# Varying a nanobody against a DUF4402 domain-containing protein

The target was a DUF4402 domain-containing protein from Alphaproteobacteria.

Target sequence: MTIFSTMRRAGIPVLACLLALPALADEPGGLVTGSFGDQPLELTVAPELSGATIIGNYADASLLASQMEGDQGPVNLELTINGELPAPGEMALTITFARDMGRNWTGDQDSLTLTLEEFTPGDGIVALKGTLTGQVSGGPSSETRPVTFSFDTRLEELD

Starting nanobody, numbered sequentially along the chain: EVQLVESGGGLVQAGGSLRLSCAASGFFVRSRVMGWYRQAPGKQRVVVASIGDRGSTEYPDSVKGRFTISRDNAKNTVYLQMNSLKPEDTAVYYCAKINFAIYEPDHWGQGTQVTVSS

Predicted starting complex, target first:
Amino acid sequence: MTIFSTMRRAGIPVLACLLALPALADEPGGLVTGSFGDQPLELTVAPELSGATIIGNYADASLLASQMEGDQGPVNLELTINGELPAPGEMALTITFARDMGRNWTGDQDSLTLTLEEFTPGDGIVALKGTLTGQVSGGPSSETRPVTFSFDTRLEELD
Amino acid sequence: EVQLVESGGGLVQAGGSLRLSCAASGFFVRSRVMGWYRQAPGKQRVVVASIGDRGSTEYPDSVKGRFTISRDNAKNTVYLQMNSLKPEDTAVYYCAKINFAIYEPDHWGQGTQVTVSS
């Protein structure tokens, strides 16, 4: 269950690579899972509101994900990533709880660490996979909360 | 660093047209929801056009049919074509990058003045 067999330079058969790729490639979507403080979250990517562009080696991605039901009501998450691959230097995270609409929780590269496992275009899709850990701030006194997210997503490649 | 710079405002007679431009840097406009807002003297800043990352557009009834938002991805620029201008369109016009987690702008330009004379 991996594309890993395509990564062996000397011995990986082209046929094994081809069989793995077509089965995995076709739909934008995915999940962002993790926690906001002690609250577990599982957010579903909104494919129609998410996308990525790569021009030269410069990447620009915007990912919107939501958890529509949960103990705290709907939760929205936006993650943006900008910069030179393989390690874009800029990002922004916004988390909003619908039942607390006056309070946005935000973080960027100064308070968050992004670890990209994949930022790969192919067949009109950008595979975007990795983790994000650190702190977000919100509320009138700039309260902080720890966050840990894992994302395994496929975004439409935008023209 | 995200930056938005508006241009193209000025004085125009009622019934006339203007085209506003918003040059963006630090991100690609093709990958974001962008909007034009305006603020008349003594009033709140309100949306007059938005364009989604896939090109869908929305307008309030007050400008629908007269205003058109568009973008040129190669120039990384968003436009507002304003036709059939009325004195009540007089305002400072702002370009904005919209954050959909909060359903409101998180970055603004400095604004450009549009004055419509009767």

All structures and binding outcomes here were computed, and none was backed by an experiment.

## F27S

The first mutant was F27S, in the binder's CDR1. Predicted verdict: a large loss. F27 had only grazed target D60 and N82, yet with serine there the nanobody could not be placed reliably on the target. Such faint contacts did not explain the drop, though the ring may have helped hold the loop in shape. The starting design remained the incumbent.

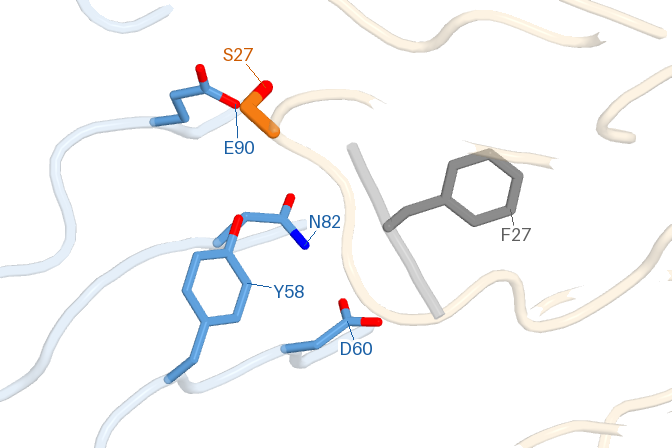
F27S laid onto the earlier design's pose, with the old side chain gray, the new one orange, and target Y58, D60, N82 and E90 blue. Throughout, dashed lines are the polar contacts of just the one model drawn; the text follows the consensus of the predictions, so the two can differ.

## D53M

When it came to D53M, in CDR2, predicted binding got far better. The aspartate had rested against target L158 alone, while methionine kept that contact and also reached target L49 and S50. Elsewhere, binder N99 gained packing against target E78. A flexible, nonpolar chain probably suited this leucine-lined patch better than a short, charged one, which is costly to shield from water. This mutant became the incumbent.

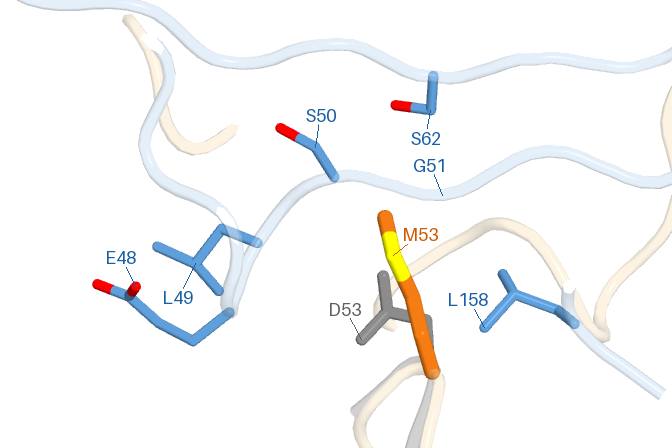
D53M among target E48, L49, S50, G51, S62 and L158.

## M53W

With M53W applied, the hold on the target was expected to weaken sharply. Tryptophan still lay against target L49 and L158 but lost methionine's contact with target S50. Hydrophobicity alone seemed insufficient, and the broad, rigid ring may have fitted poorly where methionine could bend. M53 stayed.

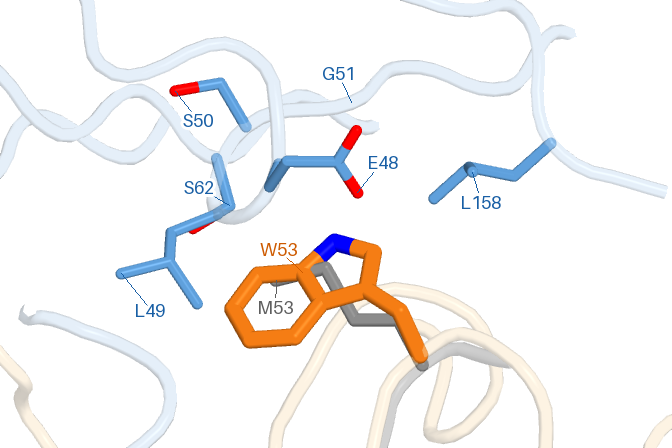
M53W near target L49, S50 and L158, with the old binder laid onto the new pose.

## N99D

In the N99D mutant, modelled recognition of the target was far poorer. This CDR3 asparagine had hydrogen-bonded to target E78 and T94, and with aspartate no dependable binding pose emerged. The two side chains have nearly the same shape, so chemistry was the likely cause: the replacement removed a hydrogen-bond donor and set a negative charge beside the target's glutamate.

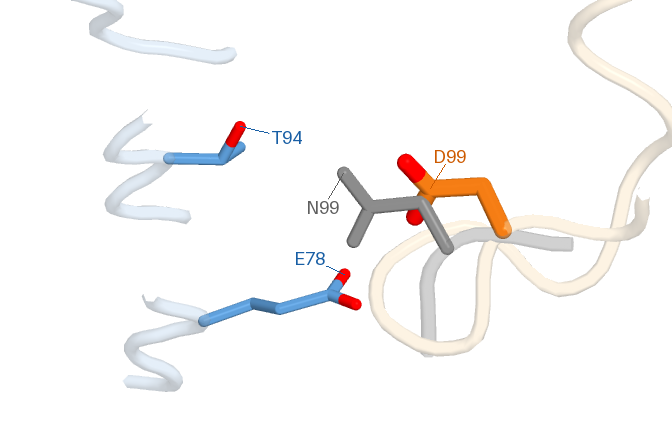
N99D with target E78 and T94.

## M53G

Next came M53G, back in CDR2. Computed verdict: a heavy loss. Glycine removed the side chain that had touched target L49, S50 and L158, and the position of the whole nanobody became uncertain. The missing packing was a plausible cause, and a looser loop may have added to it.

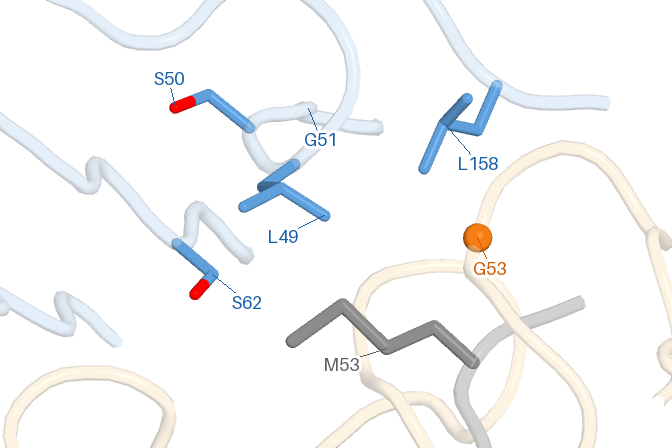
M53G alongside target L49, S50, G51, S62 and L158.

## A101S

As for A101S, in CDR3, predicted binding got much worse. Alanine had nestled against target N76, L77, E78 and T94, with its backbone hydrogen-bonded to target T96. Serine preserved most of this but lost the T94 contact, and neighbouring binder F100 came away from target L64. The added hydroxyl may have been hard to accommodate in a snug site that suited a plain methyl group.

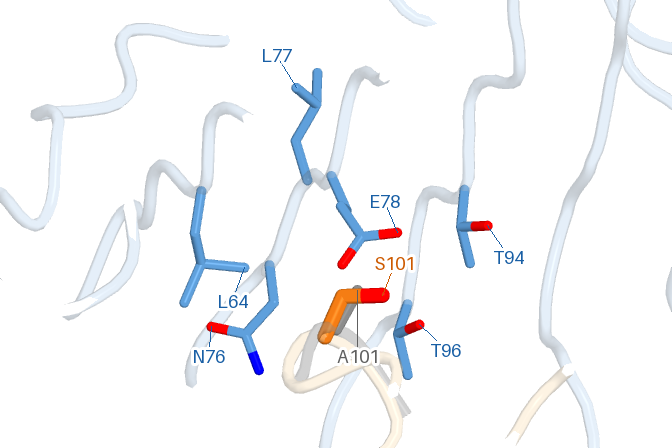
A101S with target L64, N76, L77, E78, T94 and T96.

## A101F

Once A101F was applied, the interaction was predicted to weaken greatly. The ring reached target L64 and still met target N76, L77 and E78, but the packing on target T94 and the backbone bond to target T96 disappeared.

The effects spread across the interface. Binder R32, M53 and N99 lost packing on target S62, L158 and E78, respectively, while binder G26 gained a backbone bond to target Y58 and binder R30 met target L158. This suggested that the nanobody had shifted to make room for the ring. The incumbent kept its alanine.

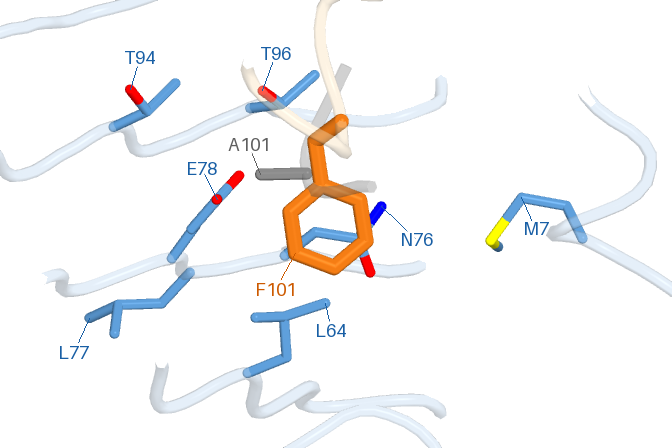
A101F surrounded by target residues including L64, N76, L77, E78, T94 and T96.

## R30E

In the R30E mutant, predicted recognition of the target was essentially intact. The CDR1 arginine had leaned on target T53 and D159, and glutamate retained only the latter contact. Reversing a charge beside an aspartate might have looked costly, so the flat result implied that this charge contributed little. With no clear gain, R30 stayed.

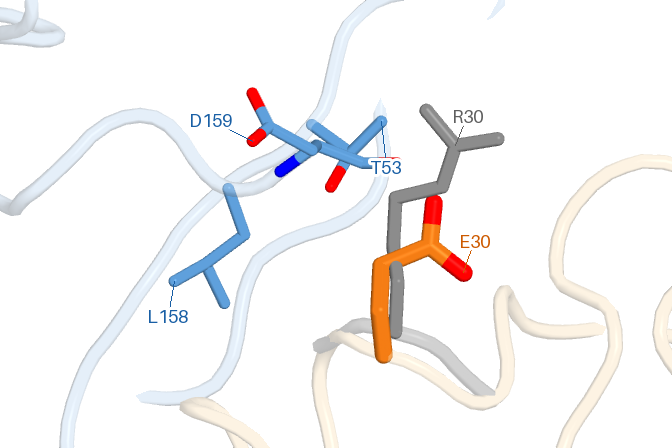
R30E near target T53, L158 and D159, with the old binder laid onto the new pose.

## I98N

The next replacement was I98N, in CDR3. Predicted verdict: a loss. Both side chains made only glancing contact with target E78, and binder Y103 even gained a hydrogen bond to target N76. The contacts therefore left the result unexplained. Isoleucine may have supported the loop from within the nanobody, and it was retained.

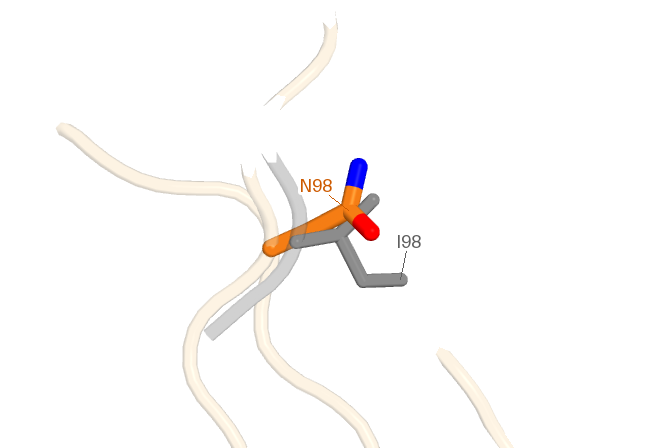
I98N, with no target residue close enough to be drawn.

## I102L

When it came to I102L, also in CDR3, modelled binding stayed about where it was. Isoleucine had sat against target N104, and leucine touched both that residue and target T94. The position seemed tolerant of a differently branched aliphatic chain, but the added contact brought no clear benefit, and the incumbent was unchanged.

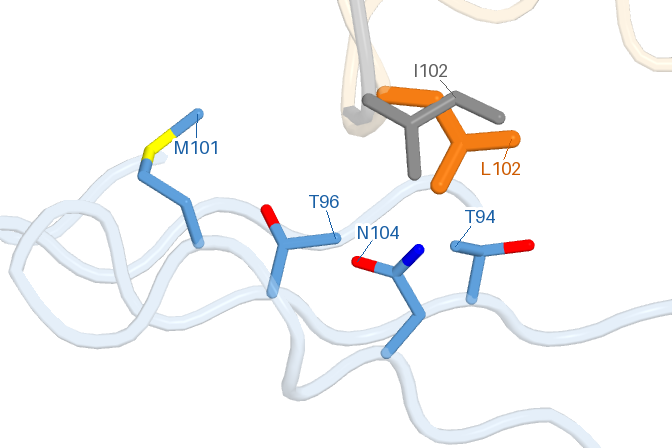
I102L beside target T94, T96, M101 and N104.

## R54Y

With R54Y applied in CDR2, binding was expected to weaken. Arginine had formed a salt bridge with target E156 and hydrogen bonds to the backbone of target P47 and E48. Tyrosine lay against target E48, E156 and L158 and bonded to the backbone of target S50 instead. A neutral ring probably could not make up for a positive, donor-rich group in this acidic corner, so R54 remained.

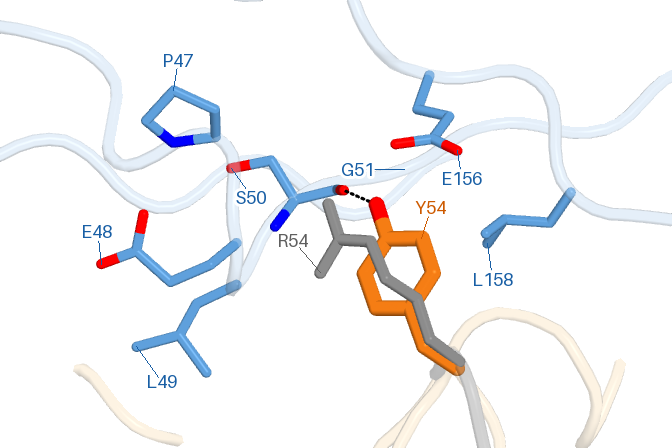
R54Y with target P47, E48, S50, E156 and L158.

## F100L

In the F100L mutant, computed recognition of the target was better. Like phenylalanine, leucine at this CDR3 position pressed against target L49 and L64. Its backbone also made a hydrogen bond to target E78 that the incumbent lacked, and binder N99 shifted its packing from target E78 to T94.

The smaller side chain may have let the loop settle more comfortably on the same hydrophobic patch. The backbone bond had also appeared with phenylalanine in the starting design, however, so it was not unique to leucine. F100L joined D53M in the incumbent.

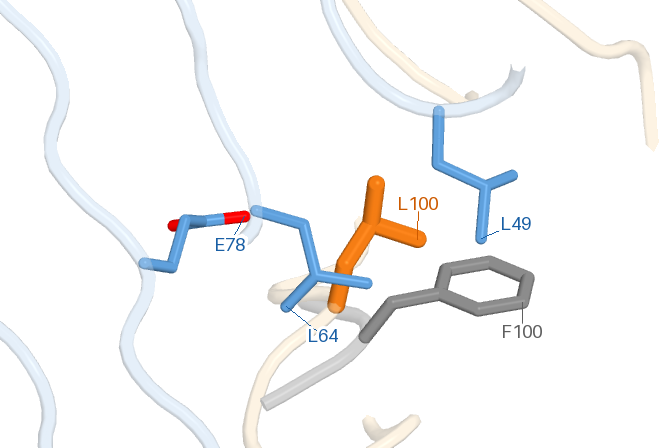
F100L next to target L49, L64 and E78.

## S31V

Then came S31V, in CDR1. Predicted verdict: a gain. In the incumbent, serine had only brushed target A52, T53, D60, S62 and L158. Valine made firm contact with all of these except S62, although binder R30 lost its packing on target T53. The branched, nonpolar side chain apparently filled space that serine had left open. S31V was carried forward with D53M and F100L.

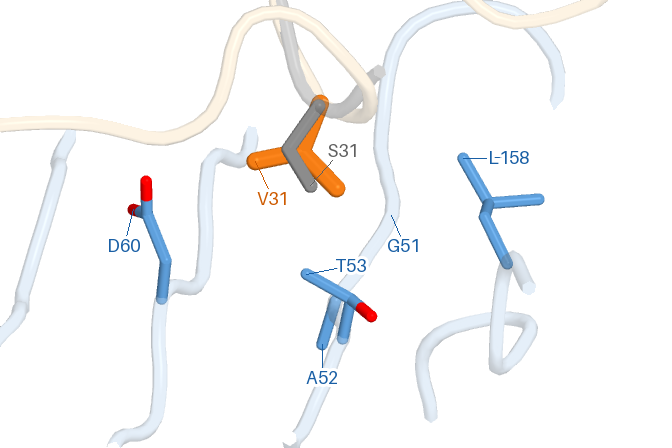
S31V among target G51, A52, T53, D60 and L158.

## A101V

As for A101V, predicted binding got worse. Valine kept alanine's contacts with target N76, L77, E78 and T94 and added target L64 and T96, while binder I102 lost its own contact with T96. Touching more of the target did not mean fitting it better. Together with the serine and phenylalanine mutants, this pointed to a site with little room for anything larger than alanine.

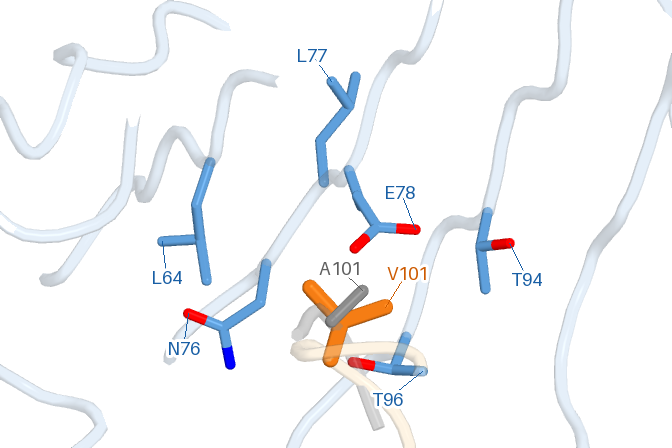
A101V amid target L64, N76, L77, E78, T94 and T96.

## I102V

When I102V was applied, the interaction was predicted to persist largely unchanged. The shorter valine reached target T96 and N104 just as isoleucine had. Since leucine had also been tolerated, the exact shape of this aliphatic side chain appeared to matter little. The incumbent kept I102.

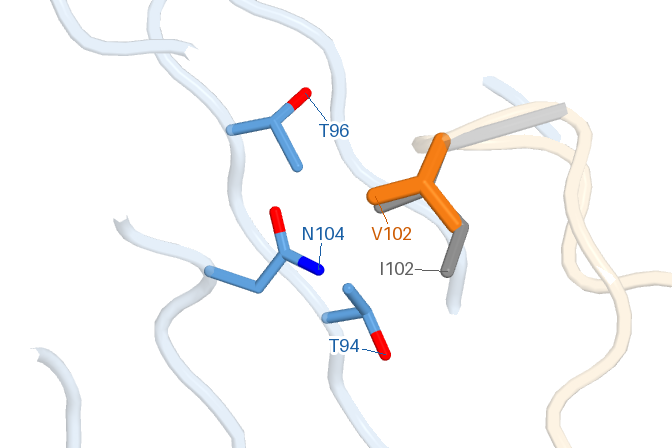
I102V with target T94, T96 and N104.

## V31A

In the V31A mutant, modelled recognition of the target was poorer. Valine's packing against target A52, T53, D60 and L158 gave way to marginal contact with target D60, S62 and L158, and binder I102 parted from target T96. Alanine, like serine, seemed too small for the space, which suggested that valine's advantage went beyond simply lacking a hydroxyl.

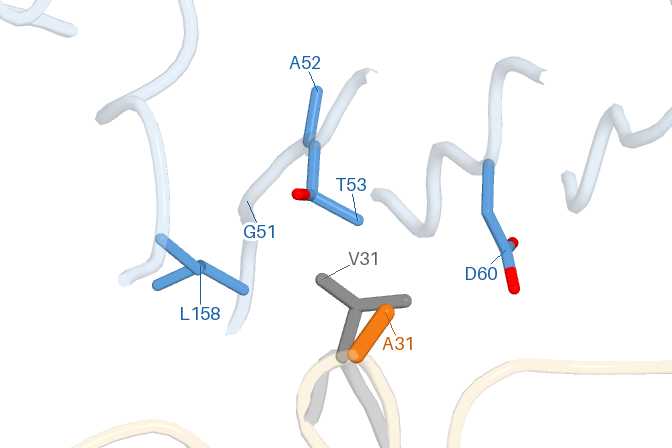
V31A near target G51, A52, T53, D60 and L158.

## V31H

V31H followed at the same position. Computed verdict: a loss. Histidine met target G51, A52, T53 and L158 but no longer packed against target D60. Binder R30 gained a salt bridge with target D159 while giving up its bond to that residue's backbone and its contact with target L158. Binder R32 also left target T80. The larger, polar ring probably unsettled its CDR1 neighbours, and V31 stayed.

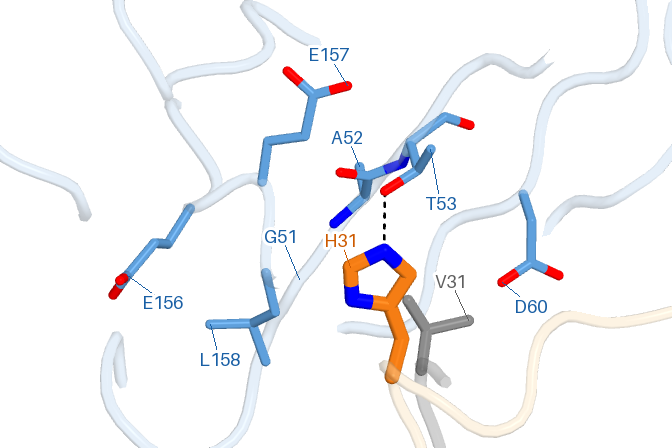
V31H alongside target G51, A52, T53, D60 and L158.

## N99H

When it came to N99H, predicted binding got far worse. Histidine hydrogen-bonded to target E78 and T94, as asparagine had, and packed against both. The cost seemed to fall further along CDR3, where binder A101 lost its packing on target N76, L77 and E78, gaining only a backbone bond to E78. The bulkier ring may have levered the alanine out of its seat, and the replacement was not kept.

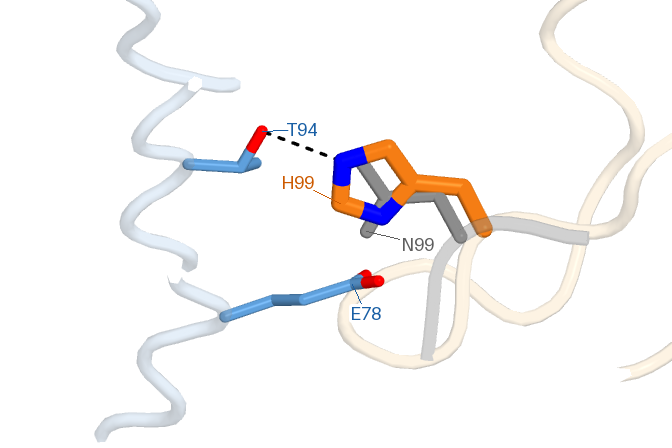
N99H beside target E78 and T94.

## The design with S31V, D53M and F100L

The best design overall carried S31V, D53M and F100L. Its interface was modelled with confidence, and its predicted binding was far better than that of the start.

Final sequence: EVQLVESGGGLVQAGGSLRLSCAASGFFVRVRVMGWYRQAPGKQRVVVASIGMRGSTEYPDSVKGRFTISRDNAKNTVYLQMNSLKPEDTAVYYCAKINLAIYEPDHWGQGTQVTVSS

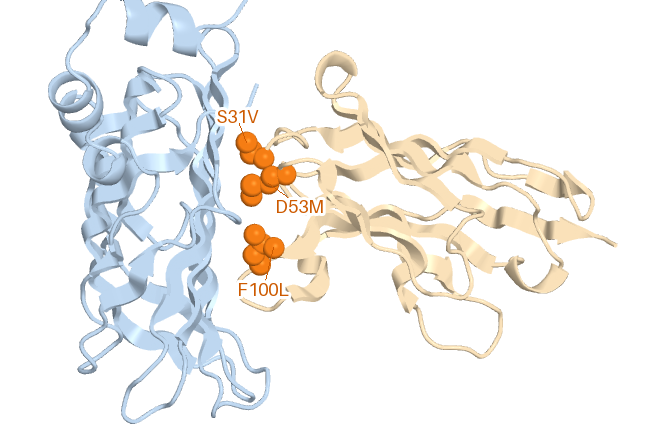
The whole final complex, with the target pale blue, the binder pale orange, and the side chains from S31V, D53M and F100L as orange spheres.

## What the predictions favored for this target

The predictions favored nonpolar side chains of well-matched size at binder positions 53, 31 and 100. Methionine at 53, against target L49, S50 and L158, gave the largest gain, with aspartate, glycine and tryptophan all far behind. Valine at 31 suited the space by target A52, T53, D60 and L158 better than serine, alanine or histidine. Leucine at 100 outdid phenylalanine on target L49 and L64.

In CDR3 they also favored keeping asparagine at 99, to bond with target E78 and T94, and alanine at 101, to sit close against the target strand from N76 to E78. In CDR2, arginine at 54 was preferred to tyrosine beside target E48 and E156. Binder F28, lying on target T53, I55, Y58 and D60, and binder R32, salt-bridged to target D60, were part of the modelled interface but were never varied. Binder position 30 tolerated glutamate, and 102 accepted leucine or valine.

The replacements to avoid, according to the predictions, were an acid or a bulky ring at binder position 99, anything larger than alanine at 101, and side chains that were too small, too large or too polar at 31 and 53. Polar replacements of binder F27 and I98 were also disfavored, even though both residues made little contact with the target.